# Nanobody design against a Yersiniaceae DUF306 domain-containing protein

The site on this DUF306 domain-containing protein from Yersiniaceae posed a mixed chemical problem. Positively charged arginines lay among aromatic and aliphatic side chains, mostly on strands, so a binder had to accommodate charge while covering nonpolar surface. All structures and effects on binding here were computed, not measured, and may be mistaken.

Target sequence: MKKVFILIFGAVITMSSYASNEYYCKTAIKTDRTIKSVAKDRAWLGIIKVTDYGNGFTVHFDGHYNMQDFDSGKISPVGQKGHMNIKTESDSSITEYFKYDSTYRLFNYVNNKKRFDLNLYACESKDGTLIKKL

Starting nanobody: QVQLAETGGGLVQPGGARTLSCAASESIASIFIMGWYRQAPGKPRELVAEIFIDGFTMYGDSLKGRFTISRDNAANTVNLQMNNLAPEDTALYYCNALTIRGKKLNDYWGQGTQVTVSS

Co-folded model of the target and the binder:
């Protein structure tokens, strides 16, 4: 945990910056749930970067694959090992975000129909540090 | 090359139950996604259930609660328990395995096992 202290007019304002860890997920599988052919509905996206800020995470596409980044917002415990959030992305789009053990998942729905899911595995920092559990 | 062999098909009465098993030629602990798909005559192949390497499961629409996918690591099989079967569940059921090898997705399919629910 990094803590940044800012002094203003003789008052101490503590700005806690939770350690944001960058992970590179070496196995990222996207399944297009709108495609009926099972031979063509899955794609390996190579290495995908995730910023894990402790109580949430951002999946970075940086505009690749015609996709914007997906940010989970604040995730909350679900079950024994998981954390999740359901986020409204737009008027017609909802995304379920999951962090389970060392895995990140998102399920995107448009007009209440599954559009795609993304599953991210083998997520390691540059120095090989494992993902911290919440 | 992953080889998959399905067993457990056959004729079932409406309301009955059946367990399908898929034996794999490689350790299932190293396979990213295994799943069951089905195809009825004249229809596209559709998802029944998937189980991911970390144990996460997914089901086709309206099948949750009736069908359960699981692993048996000792037998090296992925199993599909099907309950409360109806004639619309009549189909050829295929086992599928998704692996990553040499930066490439590889899908492997079994030959299928027929489940027929009498009308």
């Amino acid at each position: 945990m990094k803590k940044v202290f800012i002094l203003i007019f003789g008052a101490v304002i503590t700005m806690s910056s939770y350690a944001s860890n960058e992970y590179y997920c070496k196995t990222a599988i996207k399944t297009d749930r709108t495609i009926k052919s099972v031979a063509k509905d899955r794609a390996w996206l190579g290495i995908i970067k995730v910023t894990d800020y402790g109580n949430g995470f951002t999946v970075h596409f940086d505009g690749h694959y015609n996709m914007q980044d997906f940010d989970s917002g604040k995730i909350s415990p679900v079950g024994q090992k998981g954390h999740m959030n359901i986020k409204t992305e737009s008027d017609s789009s909802i995304t379920e975000y999951f962090k389970y053990d060392s895995t990140y998942r998102l399920f995107n729905y448009v007009n209440n129909k599954k559009r795609f899911d993304l599953n991210l595995y083998a997520c390691e920092s540059k120095d090989g540090t494992l993902i911290k559990k919440l | 090359q992953v080889q998959l062999a399905e067993t457990g098909g056959g004729l079932v009465q409406p309301g009955g139950a059946r367990t399908l098993s898929c034996a794999a030629s490689e350790s299932i602990a190293s396979i990213f996604i295994m799943g069951w798909y089905r195809q009825a005559p004249g229809k596209p192949r559709e998802l029944v259930a998937e189980i991911f390497i970390d144990g996460f499961t997914m089901y086709g629409d309206s099948l949750k609660g009736r069908f359960t996918i699981s692993r048996d690591n000792a037998a090296n099989t992925v199993n599909l328990q099907m309950n409360n079967l109806a004639p619309e569940d009549t189909a050829l059921y295929y086992c599928n395995a998704l692996t990553i090898r040499g930066k490439k997705l590889n899908d492997y399919w079994g030959q299928g096992t027929q489940v027929t629910v009498s009308s």

Residues are numbered sequentially along each chain, not by an antibody scheme. Each design made one change to the nanobody and was compared with the baseline, the best design up to that point.

Design 1. Phenylalanine 52 to leucine replaced a CDR2 ring that rested on the target's Asn119. Predicted affinity decreased. No reliable bound arrangement emerged, so the new contacts were unknown, but a branched side chain may have fitted less well than a flat ring.

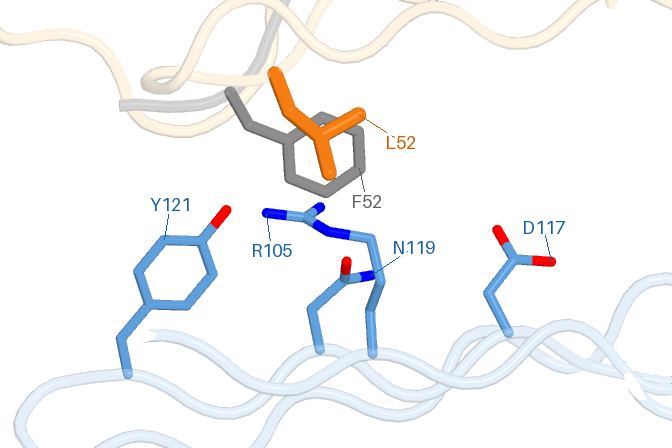
Phenylalanine 52 to leucine near the target's Asn119 and Tyr121, with the old side chain gray, the new one orange and target residues blue. Dashes in these pictures mark polar contacts in a single prediction; only those that persist from model to model count as bonds in the text.

Design 2. Methionine 58 to glutamate altered a CDR2 residue lying against the target's Phe107 and Asp117. The result was expected to be a weaker binder, and its position on the target was uncertain. A carboxylate would plausibly be repelled by Asp117 and make a poor partner for the phenyl ring.

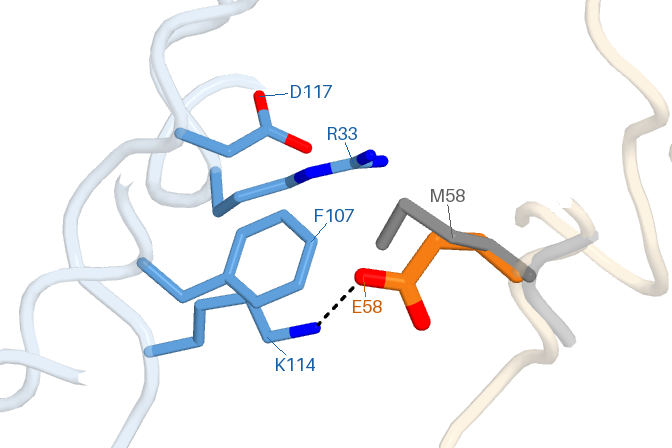
Methionine 58 to glutamate, with the target's Arg33, Phe107 and Asp117.

Design 3. Aspartate 54 to asparagine neutralized a CDR2 residue that formed a salt bridge with the target's Arg105 and touched its Tyr121. Predicted affinity fell sharply, and the complex could not be modelled with confidence. Since asparagine has nearly the same shape, the missing charge was the likely cause.

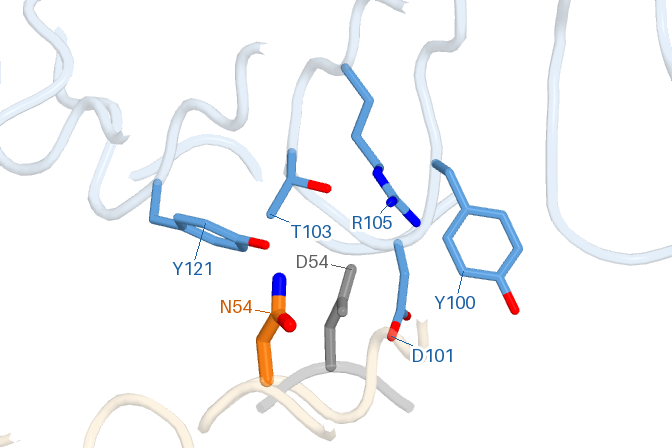
Aspartate 54 to asparagine, with the target's Thr103, Arg105 and Tyr121.

Design 4. Isoleucine 53 to valine shortened a CDR2 side chain that leaned on the target's Tyr121. This design was expected to bind more weakly. It had no dependable pose, which left unexplained why so modest a change mattered.

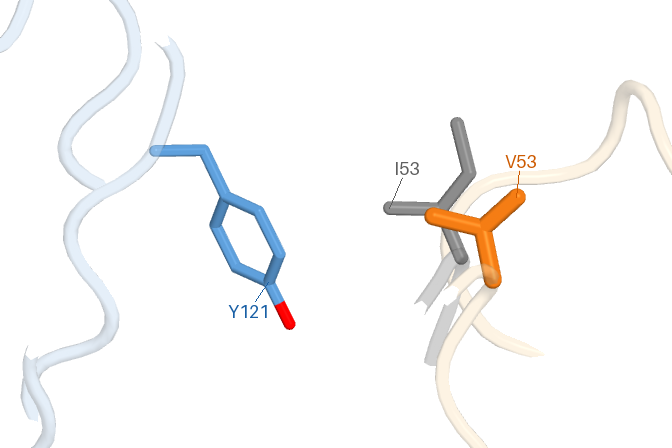
Isoleucine 53 to valine, beside the target's Tyr121.

Design 5. Leucine 105 to tyrosine changed a CDR3 residue nestled against the target's Arg42, Ala43 and Trp44. Predicted affinity went down, and the nanobody's placement became unclear. A long, rigid ring may not have fitted the space that leucine occupied.

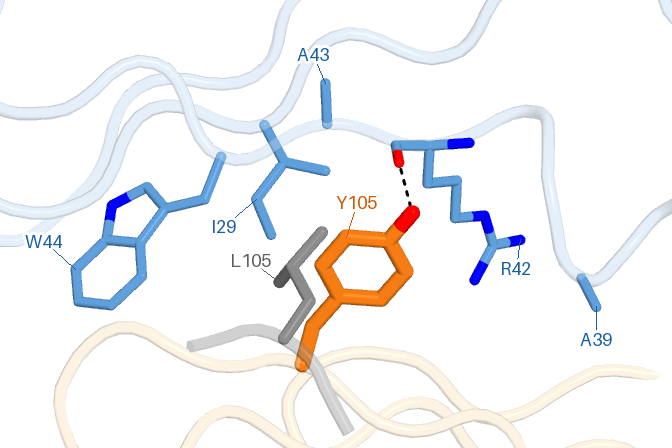
Leucine 105 to tyrosine, with the target's Arg42, Ala43 and Trp44.

Design 6. Leucine 105 to valine put a shorter nonpolar residue against the same target patch. A weaker binder was expected, again without a trustworthy pose. Valine branches closer to the backbone and probably could not reach as far, suggesting that hydrophobicity alone was not enough.

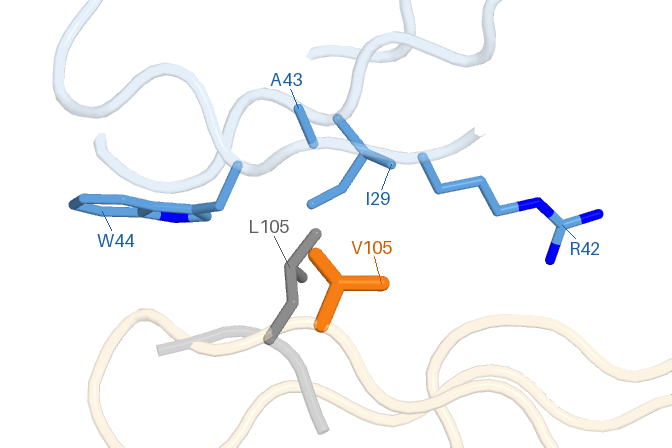
Leucine 105 to valine, with the target's Ile29, Arg42, Ala43 and Trp44.

Design 7. Leucine 105 to serine exchanged that same contact for a small polar side chain. Predicted affinity decreased, and no convincing complex was obtained. Serine presumably left uncovered the nonpolar surface that leucine had buried.

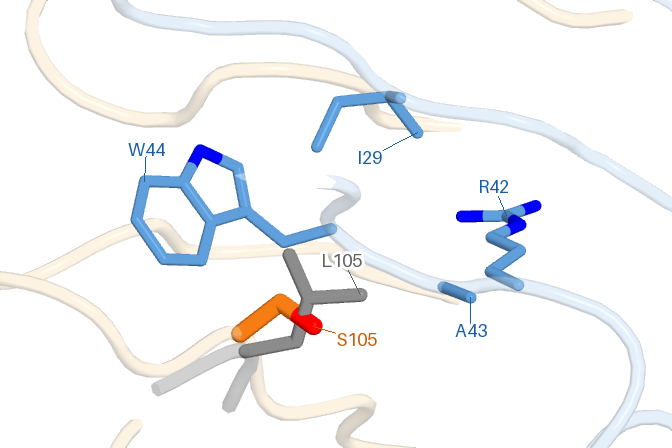
Leucine 105 to serine, near the target's Arg42, Ala43 and Trp44.

Design 8. Phenylalanine 56 to tyrosine added a hydroxyl to a CDR2 ring lying on the target's Arg105 and Phe107. Predicted affinity stayed about the same, so the starting nanobody remained the baseline. Tyrosine kept both contacts, although the binder's Glu50 lost its salt bridge to the target's Arg42. The ring itself seemed to do the work.

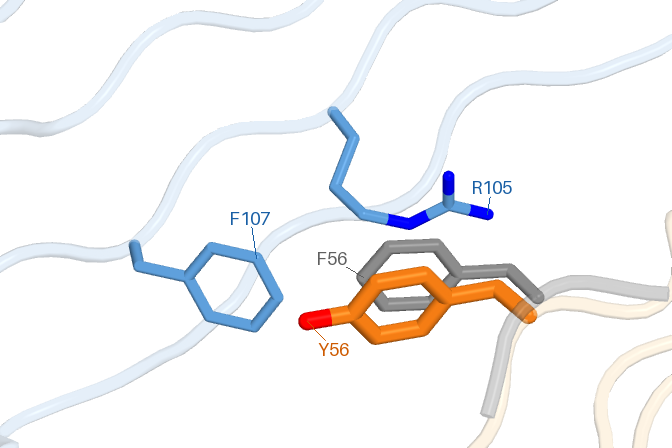
Phenylalanine 56 to tyrosine, with the target's Arg105 and Phe107.

Design 9. Leucine 98 to tyrosine enlarged a CDR3 residue that touched the target's Ile29 and Arg42. This was expected to be a much stronger binder, and it became the baseline. Tyr98 lay against Arg42 alone, while the binder's Ile33 also reached Arg42 and its Met58 met the target's Arg33. The binder's Leu105 lost touch with the target's Trp44, and its Asp107 gave up a salt bridge to Arg42. Aromatic rings pair well with arginine's flat, charged end, which may have outweighed those losses.

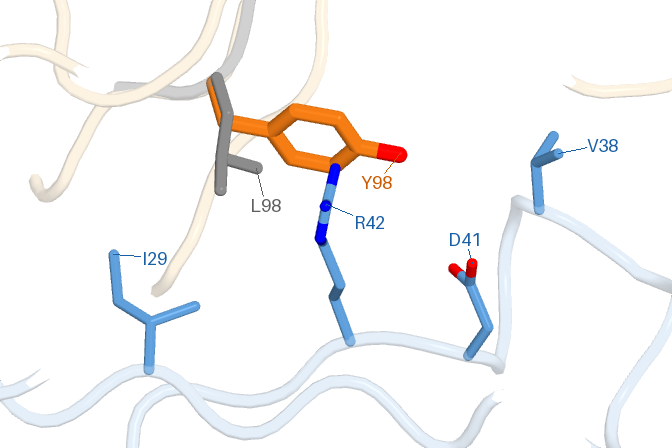
Leucine 98 to tyrosine, with the target's Ile29, Val38, Asp41 and Arg42.

Design 10. Leucine 105 to aspartate introduced an acid where the baseline now touched the target's Ile29, Arg42 and Ala43. Predicted affinity dropped. The aspartate made no lasting contact with the target, even with Arg42. The binder's Tyr37 and Asn96 gained hydrogen bonds to that arginine, but its Glu50 came close to the like-charged target Asp117, and its Met58 and Lys103 lost contacts. Removing the nonpolar support apparently let the interface shift.

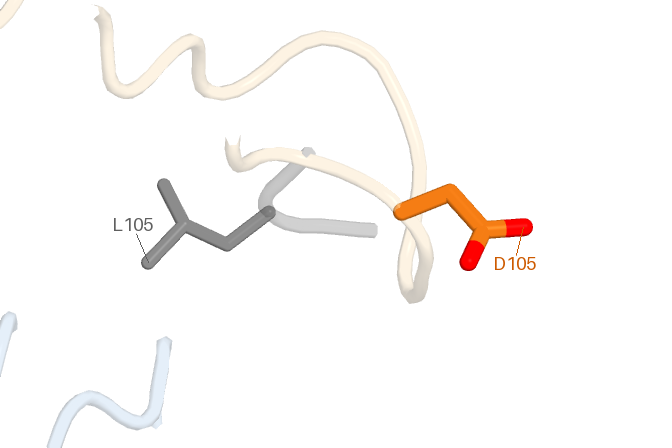
Leucine 105 to aspartate, with the old binder laid onto the new pose and no target residue near enough to draw.

Design 11. Isoleucine 53 to glutamine placed a polar side chain at the CDR2 contact with the target's Tyr121. The design was expected to be a weaker binder. Glutamine only grazed the ring, probably because its flexible chain and amide offered little compact nonpolar surface.

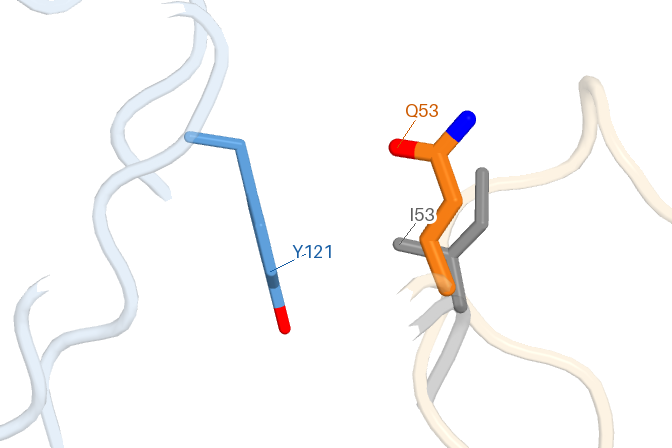
Isoleucine 53 to glutamine, beside the target's Tyr121.

Design 12. Isoleucine 53 to proline put a cyclic residue at that same contact. Predicted affinity was essentially unchanged, and the baseline was kept. Proline still rested on the target's Tyr121, though the binder's Ile33 lost contact with the target's Ile29. Proline often sits well on aromatic rings, and since valine had not substituted for isoleucine, shape seemed to matter more than size alone.

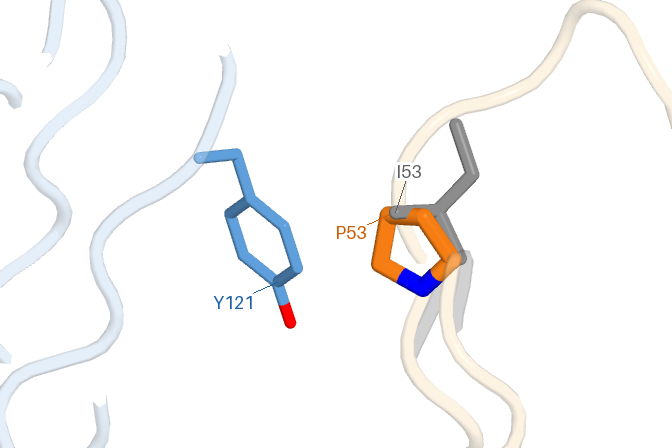
Isoleucine 53 to proline, beside the target's Tyr121.

Design 13. Phenylalanine 32 to proline removed a CDR1 ring that spanned the target's Thr27, Ile29 and Tyr121. Predicted affinity increased, and the change joined Tyr98 in the baseline. Proline kept Thr27 and Ile29 but not Tyr121, while the binder's Tyr98 and Asp107 both gained contact with the target's Ala39. A smaller, stiffer residue may have steadied the loop or let the nanobody settle closer.

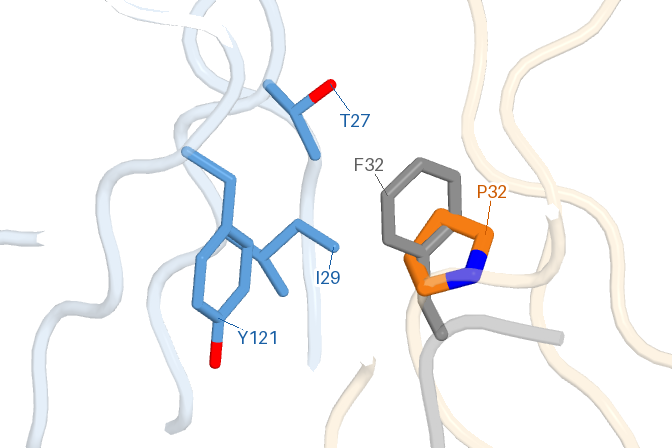
Phenylalanine 32 to proline, with the target's Thr27, Ile29 and Tyr121.

Design 14. Leucine 105 to phenylalanine brought a ring to the CDR3 contact with the target's Ile29, Arg42 and Ala43. A far weaker binder was expected, and no pose could be assigned with confidence. With larger, smaller and polar replacements all faring worse, this spot appeared to need leucine's particular shape.

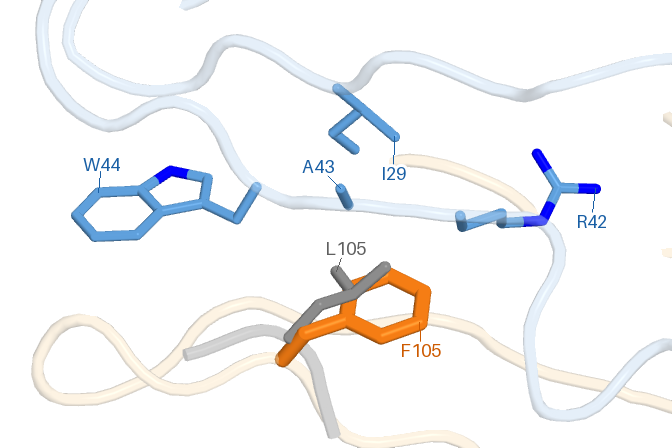
Leucine 105 to phenylalanine, with the target's Ile29, Arg42, Ala43 and Trp44.

Design 15. Isoleucine 33 to tryptophan added bulk to a CDR1 residue that touched the target's Ile29 and Arg42. Predicted affinity decreased greatly. Tryptophan kept only Ile29, and the binder's Pro32, Asp54 and Met58 lost the target's Thr27, Tyr121 and Arg33, respectively. New contacts, including a hydrogen bond from the binder's Tyr37 to Arg42, did not compensate. The large indole probably pushed the surfaces out of register.

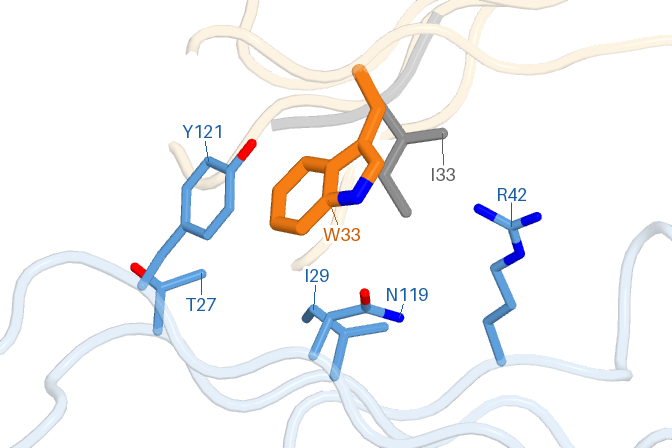
Isoleucine 33 to tryptophan, with the target's Thr27, Ile29, Arg42 and Tyr121.

Design 16. Phenylalanine 52 to histidine changed a CDR2 ring that by now touched the target's Asn119 and Tyr121. The design was expected to be a stronger binder and became the baseline, retaining Pro32 and Tyr98. Histidine gave up Asn119 but both lay against Tyr121 and hydrogen bonded to it. Unlike leucine, it preserved a flat ring, and the added polar interaction likely accounted for the gain.

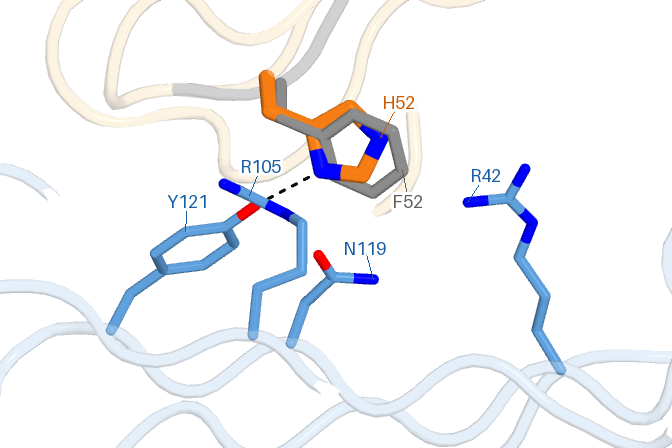
Phenylalanine 52 to histidine, with the target's Arg105, Asn119 and Tyr121.

Design 17. Aspartate 54 to isoleucine replaced a CDR2 residue that touched the target's Thr103 and Tyr121, hydrogen bonded to Thr103 and formed a salt bridge with its Arg105. Predicted affinity fell steeply. Isoleucine still touched Thr103 and Tyr121, and the binder's Ile100 gained the target's Ile29, but both polar interactions were gone. Together with the asparagine result, this pointed to the negative charge as the essential feature.

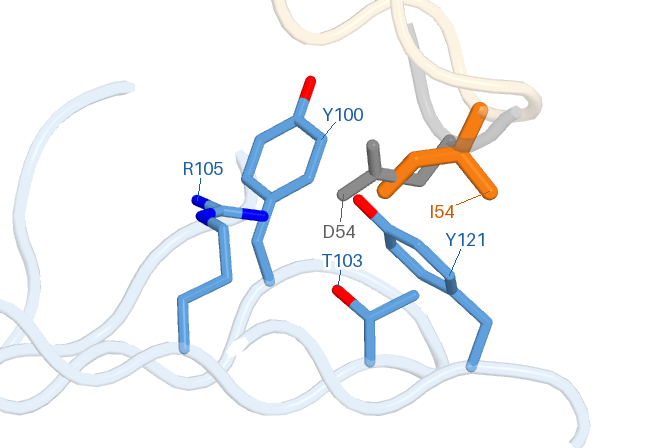
Aspartate 54 to isoleucine, with the target's Thr103, Arg105 and Tyr121.

Design 18. Phenylalanine 56 to tyrosine was repeated on the current baseline, where the CDR2 ring still met the target's Arg105 and Phe107. Predicted affinity hardly moved, and phenylalanine was kept. Both contacts persisted, and the hydroxyl again appeared to add nothing.

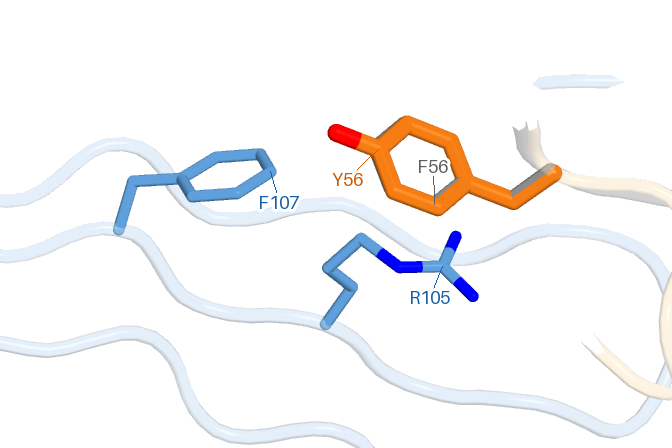
Phenylalanine 56 to tyrosine, shown with the target's Arg105 and Phe107.

The best overall was design 16, which combined leucine 98 to tyrosine, phenylalanine 32 to proline and phenylalanine 52 to histidine. It was expected to be a much stronger binder than the starting nanobody, and its interface was modelled with confidence.

Final nanobody: QVQLAETGGGLVQPGGARTLSCAASESIASIPIMGWYRQAPGKPRELVAEIHIDGFTMYGDSLKGRFTISRDNAANTVNLQMNNLAPEDTALYYCNAYTIRGKKLNDYWGQGTQVTVSS

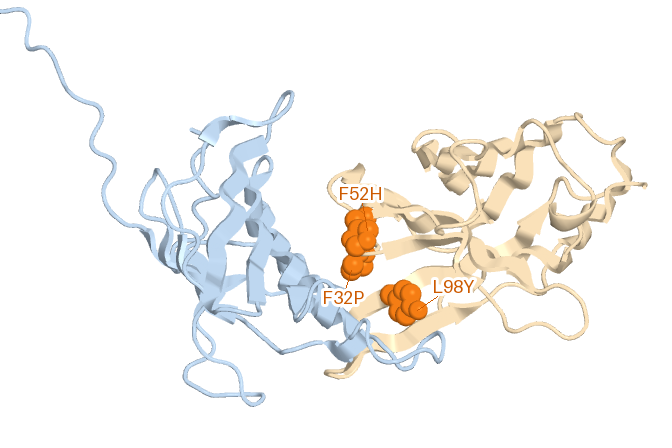
The whole final complex, with the target pale blue, the binder pale orange and side chains that differ from the start as orange spheres.

The predictions favored a binder that met each of the target's key arginines with suitable chemistry. The target's Arg105 called for a negative charge, supplied by the binder's Asp54, with either phenylalanine or tyrosine alongside at position 56. The target's Arg42 was best served by the binder's Tyr98, accompanied by Ile33 and a salt bridge from Glu50. At the target's Tyr121, the preferred partners were a ring able to hydrogen bond at binder position 52 and isoleucine or proline at 53.

On the nonpolar surface, the predictions favored close fit over bulk, with the binder's Pro32 on the target's Thr27 and Ile29, and its Leu105 among Ile29, Arg42, Ala43 and Trp44. The binder changes to avoid were neutralizing Asp54, placing tryptophan at 33, leucine at 52, valine or glutamine at 53 or glutamate at 58, and exchanging Leu105 for a smaller, polar or aromatic residue.